Engineer: A tryptophan stands out at the binding site of this target, a bacterial TfoX C-terminal domain-containing protein. The binder is a 91-residue minibinder.

The target sequence, possibly one domain of the protein: MHDELLSLRNLGKTSVQWLHASGIHTAADLRRLGAVSSYRAVKSRGFGASKVLLYAIEGALRDVPWQQLPAPLKEQLNRSLSDERDN

The starting binder: MEKQIKKIEKLAAKVAKRLDDKKLTKKLVKASRKLVKMLKKKGTPVALAAAEDIALSVEHHEMTADDVNAEVNLRDFQAGIKKNLEILKNQ

How do they meet?

Analyst: Every structure and outcome here comes from computation, not experiment. Target Trp66 touches Leu56, Ser57 and His60 on the binder's third helix. Further along that helix, Met63 rests against target Thr14 and Trp18. The following loop and the fourth helix also reach the target.

Engineer: What does D53G+D67E+F77I do?

Analyst: Predicted binding is much weaker. In the starting binder, Asp53 on the third helix forms a salt bridge with target Lys74, loop residue Asp67 lies against target Gly12, and Phe77 on the fourth helix grazes target Gln67. The variant has no reliable placement, and the loss cannot be pinned on one change.

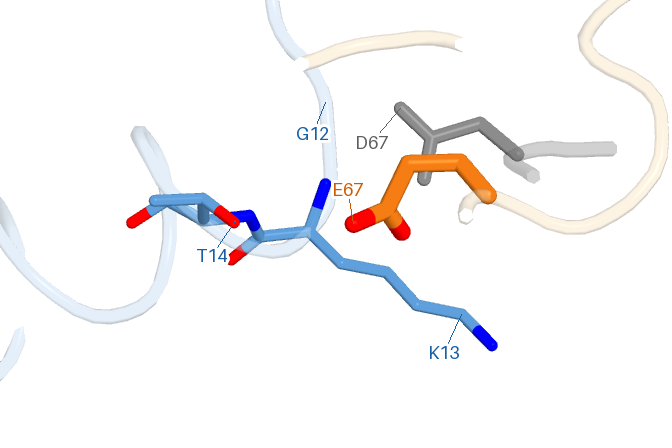
D67E is overlaid on the earlier pose near target Gly12, Lys13 and Thr14, with the old side chain gray, the new one orange and target residues blue. Here and below, any dashes link polar atoms that lie close in one sampled model; some don't hold up in repeat predictions, and the text doesn't count them.

Engineer: And E59L, on the third helix?

Analyst: It weakens predicted binding. Binder Glu59 hydrogen-bonds to target Ser50 and leans on target Val52, whereas leucine only brushes that serine. Its side chain cannot accept a hydrogen bond, which probably explains the cost.

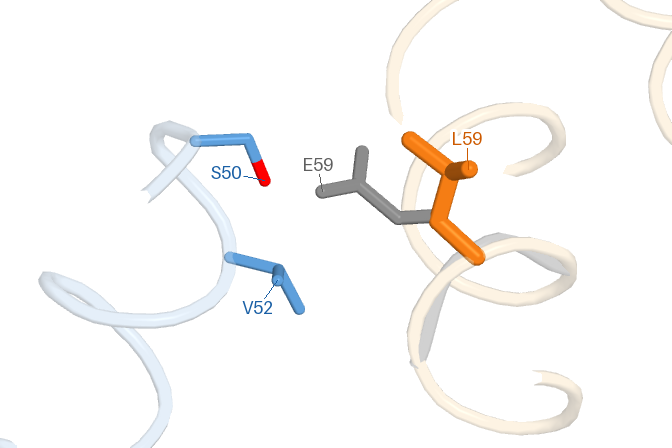
E59L is shown beside target Ser50 and Val52.

Engineer: How does S57G+E59M+D67F fare?

Analyst: Predicted binding is far weaker than for the start. The trial replaces binder side chains that meet target Trp66, Ser50 and Gly12, respectively. Losing polar groups or crowding the loop could matter, but no dependable bound structure emerges to tell.

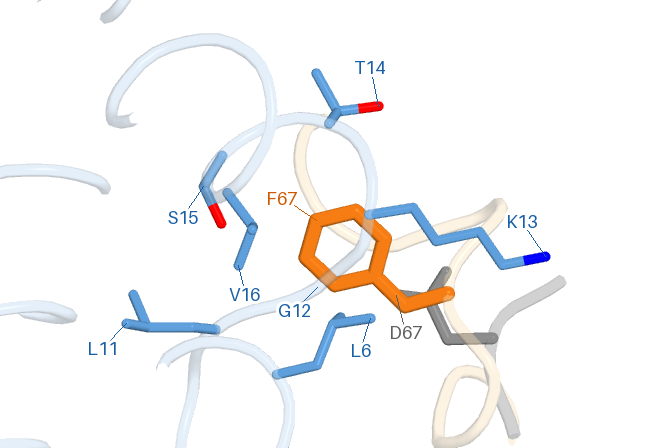
D67F is overlaid on the earlier pose near target Leu11, Gly12, Lys13 and Thr14.

Engineer: What about D53N+L56V+H60F?

Analyst: Again, much weaker predicted binding. Binder Leu56 nestles among target Lys51, Val52, Tyr55 and Trp66, while binder His60 hydrogen-bonds to target Trp66 and the backbone of target Asn10. Valine has less reach, and phenylalanine cannot make those bonds. Either could contribute, though the variant's position is uncertain.

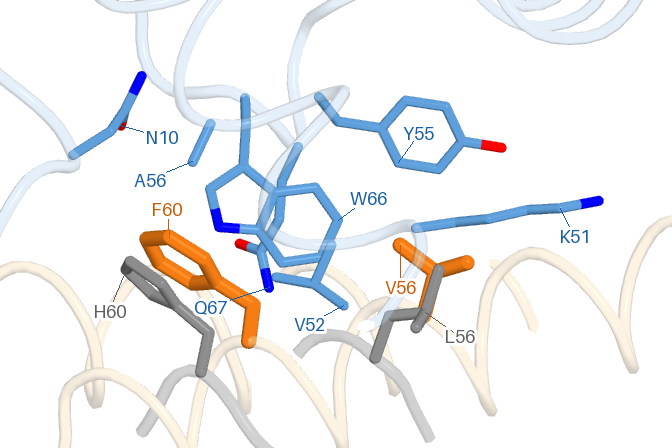
H60F and L56V appear with target Asn10, Val52, Tyr55 and Trp66.

Engineer: What happens with I81M, on the fourth helix?

Analyst: Predicted binding is stronger, and this becomes the best design so far. Neither isoleucine nor methionine keeps in touch with the target here, so the contacts do not explain the gain.

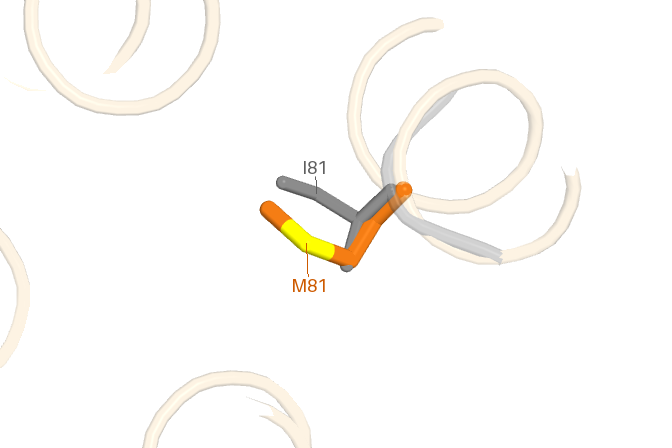
I81M is shown with no target residue near enough to draw.

Engineer: With I81M carried forward, what does D67A do?

Analyst: It makes predicted binding much weaker. In the best design so far, Asp67 touches target Gly12 and also hydrogen-bonds to the backbone of target Lys13. Alanine keeps only the Gly12 contact. Among other shifts, binder Met63 trades target Thr14 for Ser15 and Leu53, and binder Lys83 loses its hydrogen bond to the backbone of target Gln67. The aspartate may anchor the loop and so help align the neighboring helices.

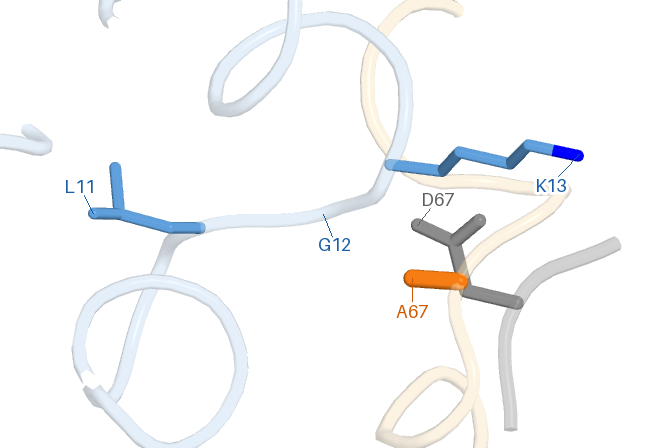
D67A is shown next to target Leu11, Gly12 and Lys13.

Engineer: And E59K+H60V+D67T?

Analyst: Binding is predicted to be far weaker. The original binder residues all make hydrogen bonds, reaching target Ser50, Asn10, Trp66 and Lys13. Disturbing them together plausibly explains why the variant cannot be placed reliably.

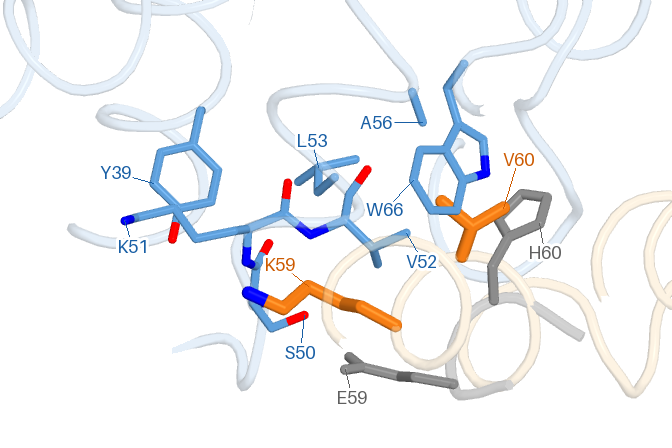
H60V and E59K are overlaid on the earlier pose near target Ser50, Val52 and Trp66.

Engineer: How does S57Y turn out?

Analyst: It strengthens predicted binding and joins I81M in the best design so far. Binder Ser57 touches target Trp66, and tyrosine extends that to target Gln67, although binder Leu56 loses contact with target Lys51. The broad ring may help by covering more surface.

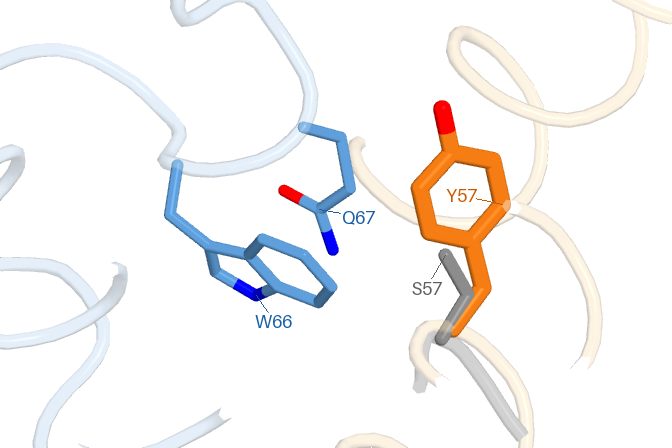
S57Y appears beside target Trp66 and Gln67.

Engineer: What about N73T, on the fourth helix?

Analyst: Predicted binding becomes much weaker. Binder Asn73 has no lasting target contact, and the threonine variant yields no trustworthy complex, so the contacts offer no explanation.

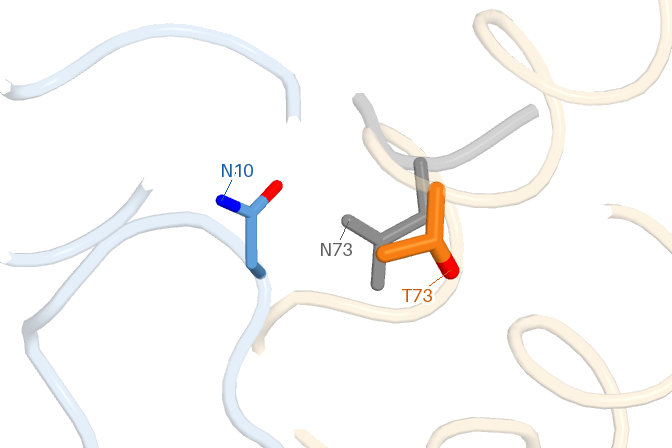
N73T is shown near target Asn10.

Engineer: And N73F at the same position?

Analyst: That too gives far weaker predicted binding. With the binder's placement uncertain, there is no telling what the ring touches. The best design so far keeps Asn73.

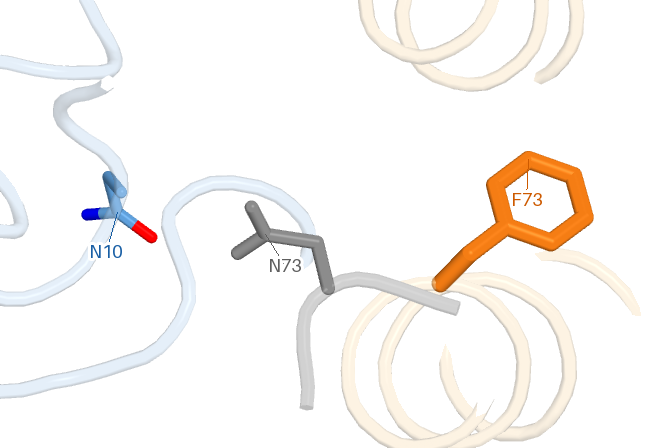
N73F is overlaid on the earlier pose near target Asn10.

Engineer: What does A50V+Y57S+N73F give?

Analyst: Stronger predicted binding, and all three changes are carried forward. Binder Phe73 now lies against target Asn10 and Gly12, where glycine's lack of a side chain may leave room for a flat ring. The restored binder Ser57 touches target Trp66 but not Gln67, and binder Asp76 loses its salt bridge to target Arg9. Val50 on the binder's third helix, like the alanine before it, has no steady target partner. Since N73F alone does so poorly, its effect seems to depend on A50V, Y57S or both.

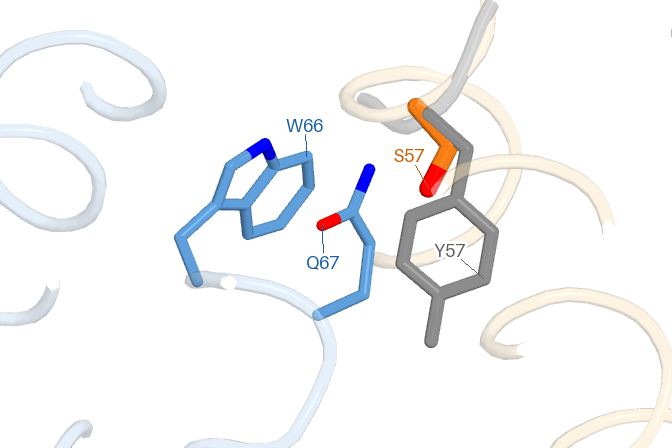
Y57S is shown with target Trp66 and Gln67.

Engineer: How does D53N do alone?

Analyst: Predicted binding is about the same, so the binder keeps Asp53. Asparagine turns the salt bridge with target Lys74 into a hydrogen bond, while binder Lys83 loses its bond to target Gln67. A neutral polar partner appears sufficient for the target's lysine.

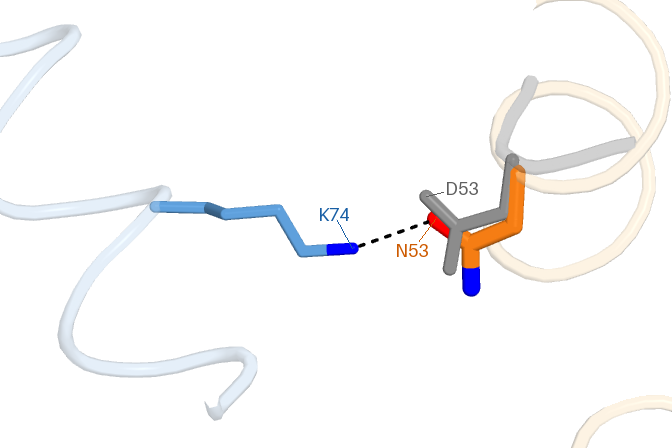
D53N appears beside target Lys74.

Engineer: And L56I+F73Y+D76N?

Analyst: This trial has weaker predicted binding. Binder Ile56 retains target Val52, Tyr55 and Trp66, and binder Asn76 retains target Pro65, but binder Tyr73 meets target Asn10 without Gly12. The hydrogen bonds from binder His60 to target Trp66 and binder Lys83 to target Gln67 also disappear. New contacts, including a salt bridge from binder Glu52 to target Lys51, apparently do not compensate. No single change can be blamed.

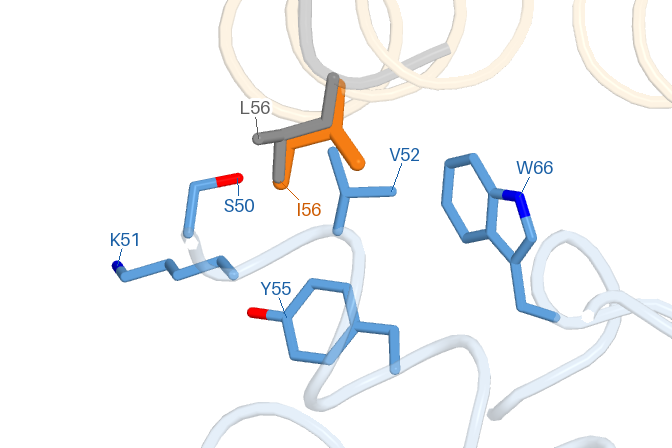
L56I is shown among target Lys51, Val52, Tyr55 and Trp66.

Engineer: What comes of L56D+E59R+F73N?

Analyst: Far weaker predicted binding, with no convincing bound arrangement. On the binder, Asp56 would bring a charge to a largely hydrophobic patch, Arg59 reverses the charge facing target Ser50, and Asn73 removes the ring beside target Gly12. Any of these could hurt.

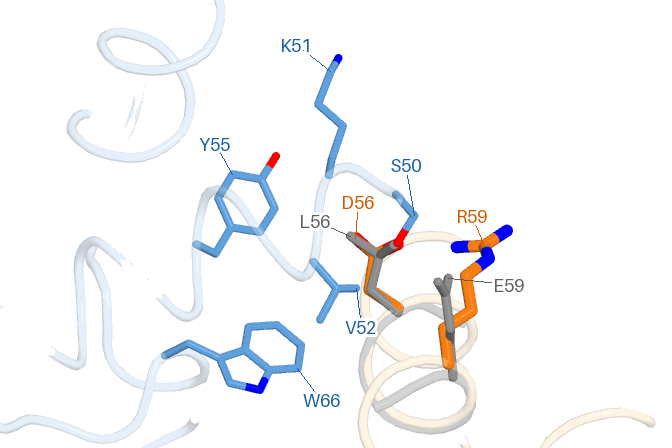
L56D and E59R appear with target Ser50, Val52, Tyr55 and Trp66.

Engineer: What about F73L?

Analyst: It leaves predicted binding essentially unchanged, and Phe73 stays. Binder Leu73 touches target Asn10 but not Gly12, and binder Glu59 loses target Val52. Meanwhile binder Asn69 gains a hydrogen bond to the backbone of target Leu11, and binder Asp76 regains its salt bridge with target Arg9, perhaps balancing the losses.

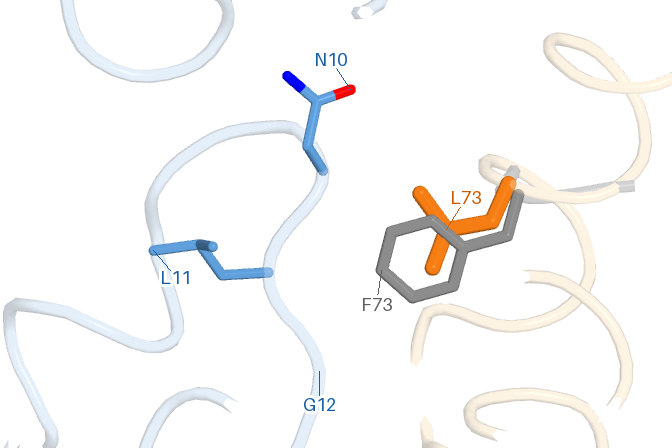
F73L is shown near target Asn10, Leu11 and Gly12.

Engineer: And S57G?

Analyst: Predicted binding holds about level, and the change is not kept. Binder Gly57 only skims target Trp66, which suggests that serine's closer contact adds little.

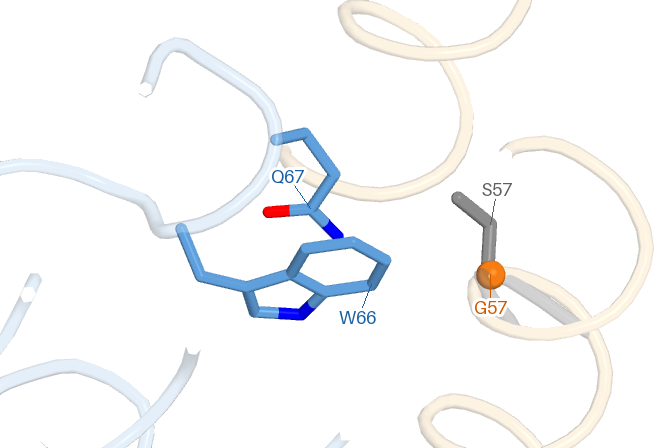
S57G appears next to target Trp66 and Gln67.

Engineer: Which design is best overall?

Analyst: The one carrying A50V+N73F+I81M, whose predicted binding is much stronger than that of the start.

Its sequence: MEKQIKKIEKLAAKVAKRLDDKKLTKKLVKASRKLVKMLKKKGTPVALAVAEDIALSVEHHEMTADDVNAEVFLRDFQAGMKKNLEILKNQ

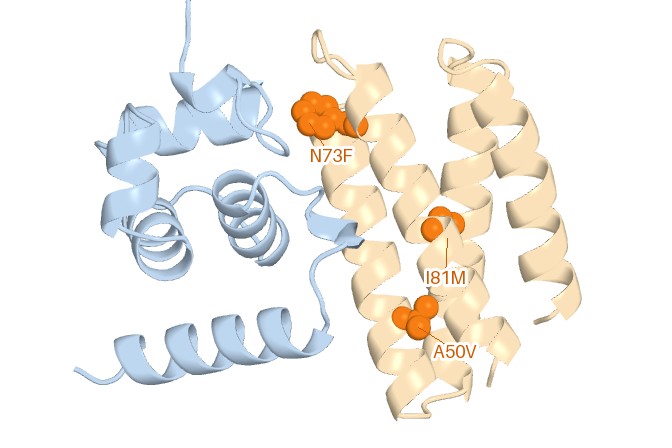
The final complex has the target in pale blue and the binder in pale orange, with the side chains from A50V+N73F+I81M as orange spheres.

Engineer: So what does this target want from a binder?

Analyst: The predictions favor a hydrophobic center flanked by hydrogen bonds. At the center, binder Leu56 meets target Val52, Tyr55 and Trp66, and binder His60 links that tryptophan to the backbone of target Asn10, though neither binder residue is varied alone. Binder Met63, never varied, covers target Thr14 and Trp18. The clearest evidence at the flanks supports hydrogen-bond acceptors: binder Glu59 for target Ser50, and binder Asp67 for the backbone of target Lys13.

Elsewhere on the binder, position 53 takes aspartate or asparagine. Position 73 takes phenylalanine or leucine alongside Val50 and Ser57, while tyrosine at 57 helps alongside Ala50 and Asn73. Methionine is favored at 81, for reasons the contacts leave open. The predictions argue against nonpolar replacements at 59 or 67, against replacing several hydrogen-bonding residues at once, and against threonine or phenylalanine at 73 when Ala50 and Tyr57 are present.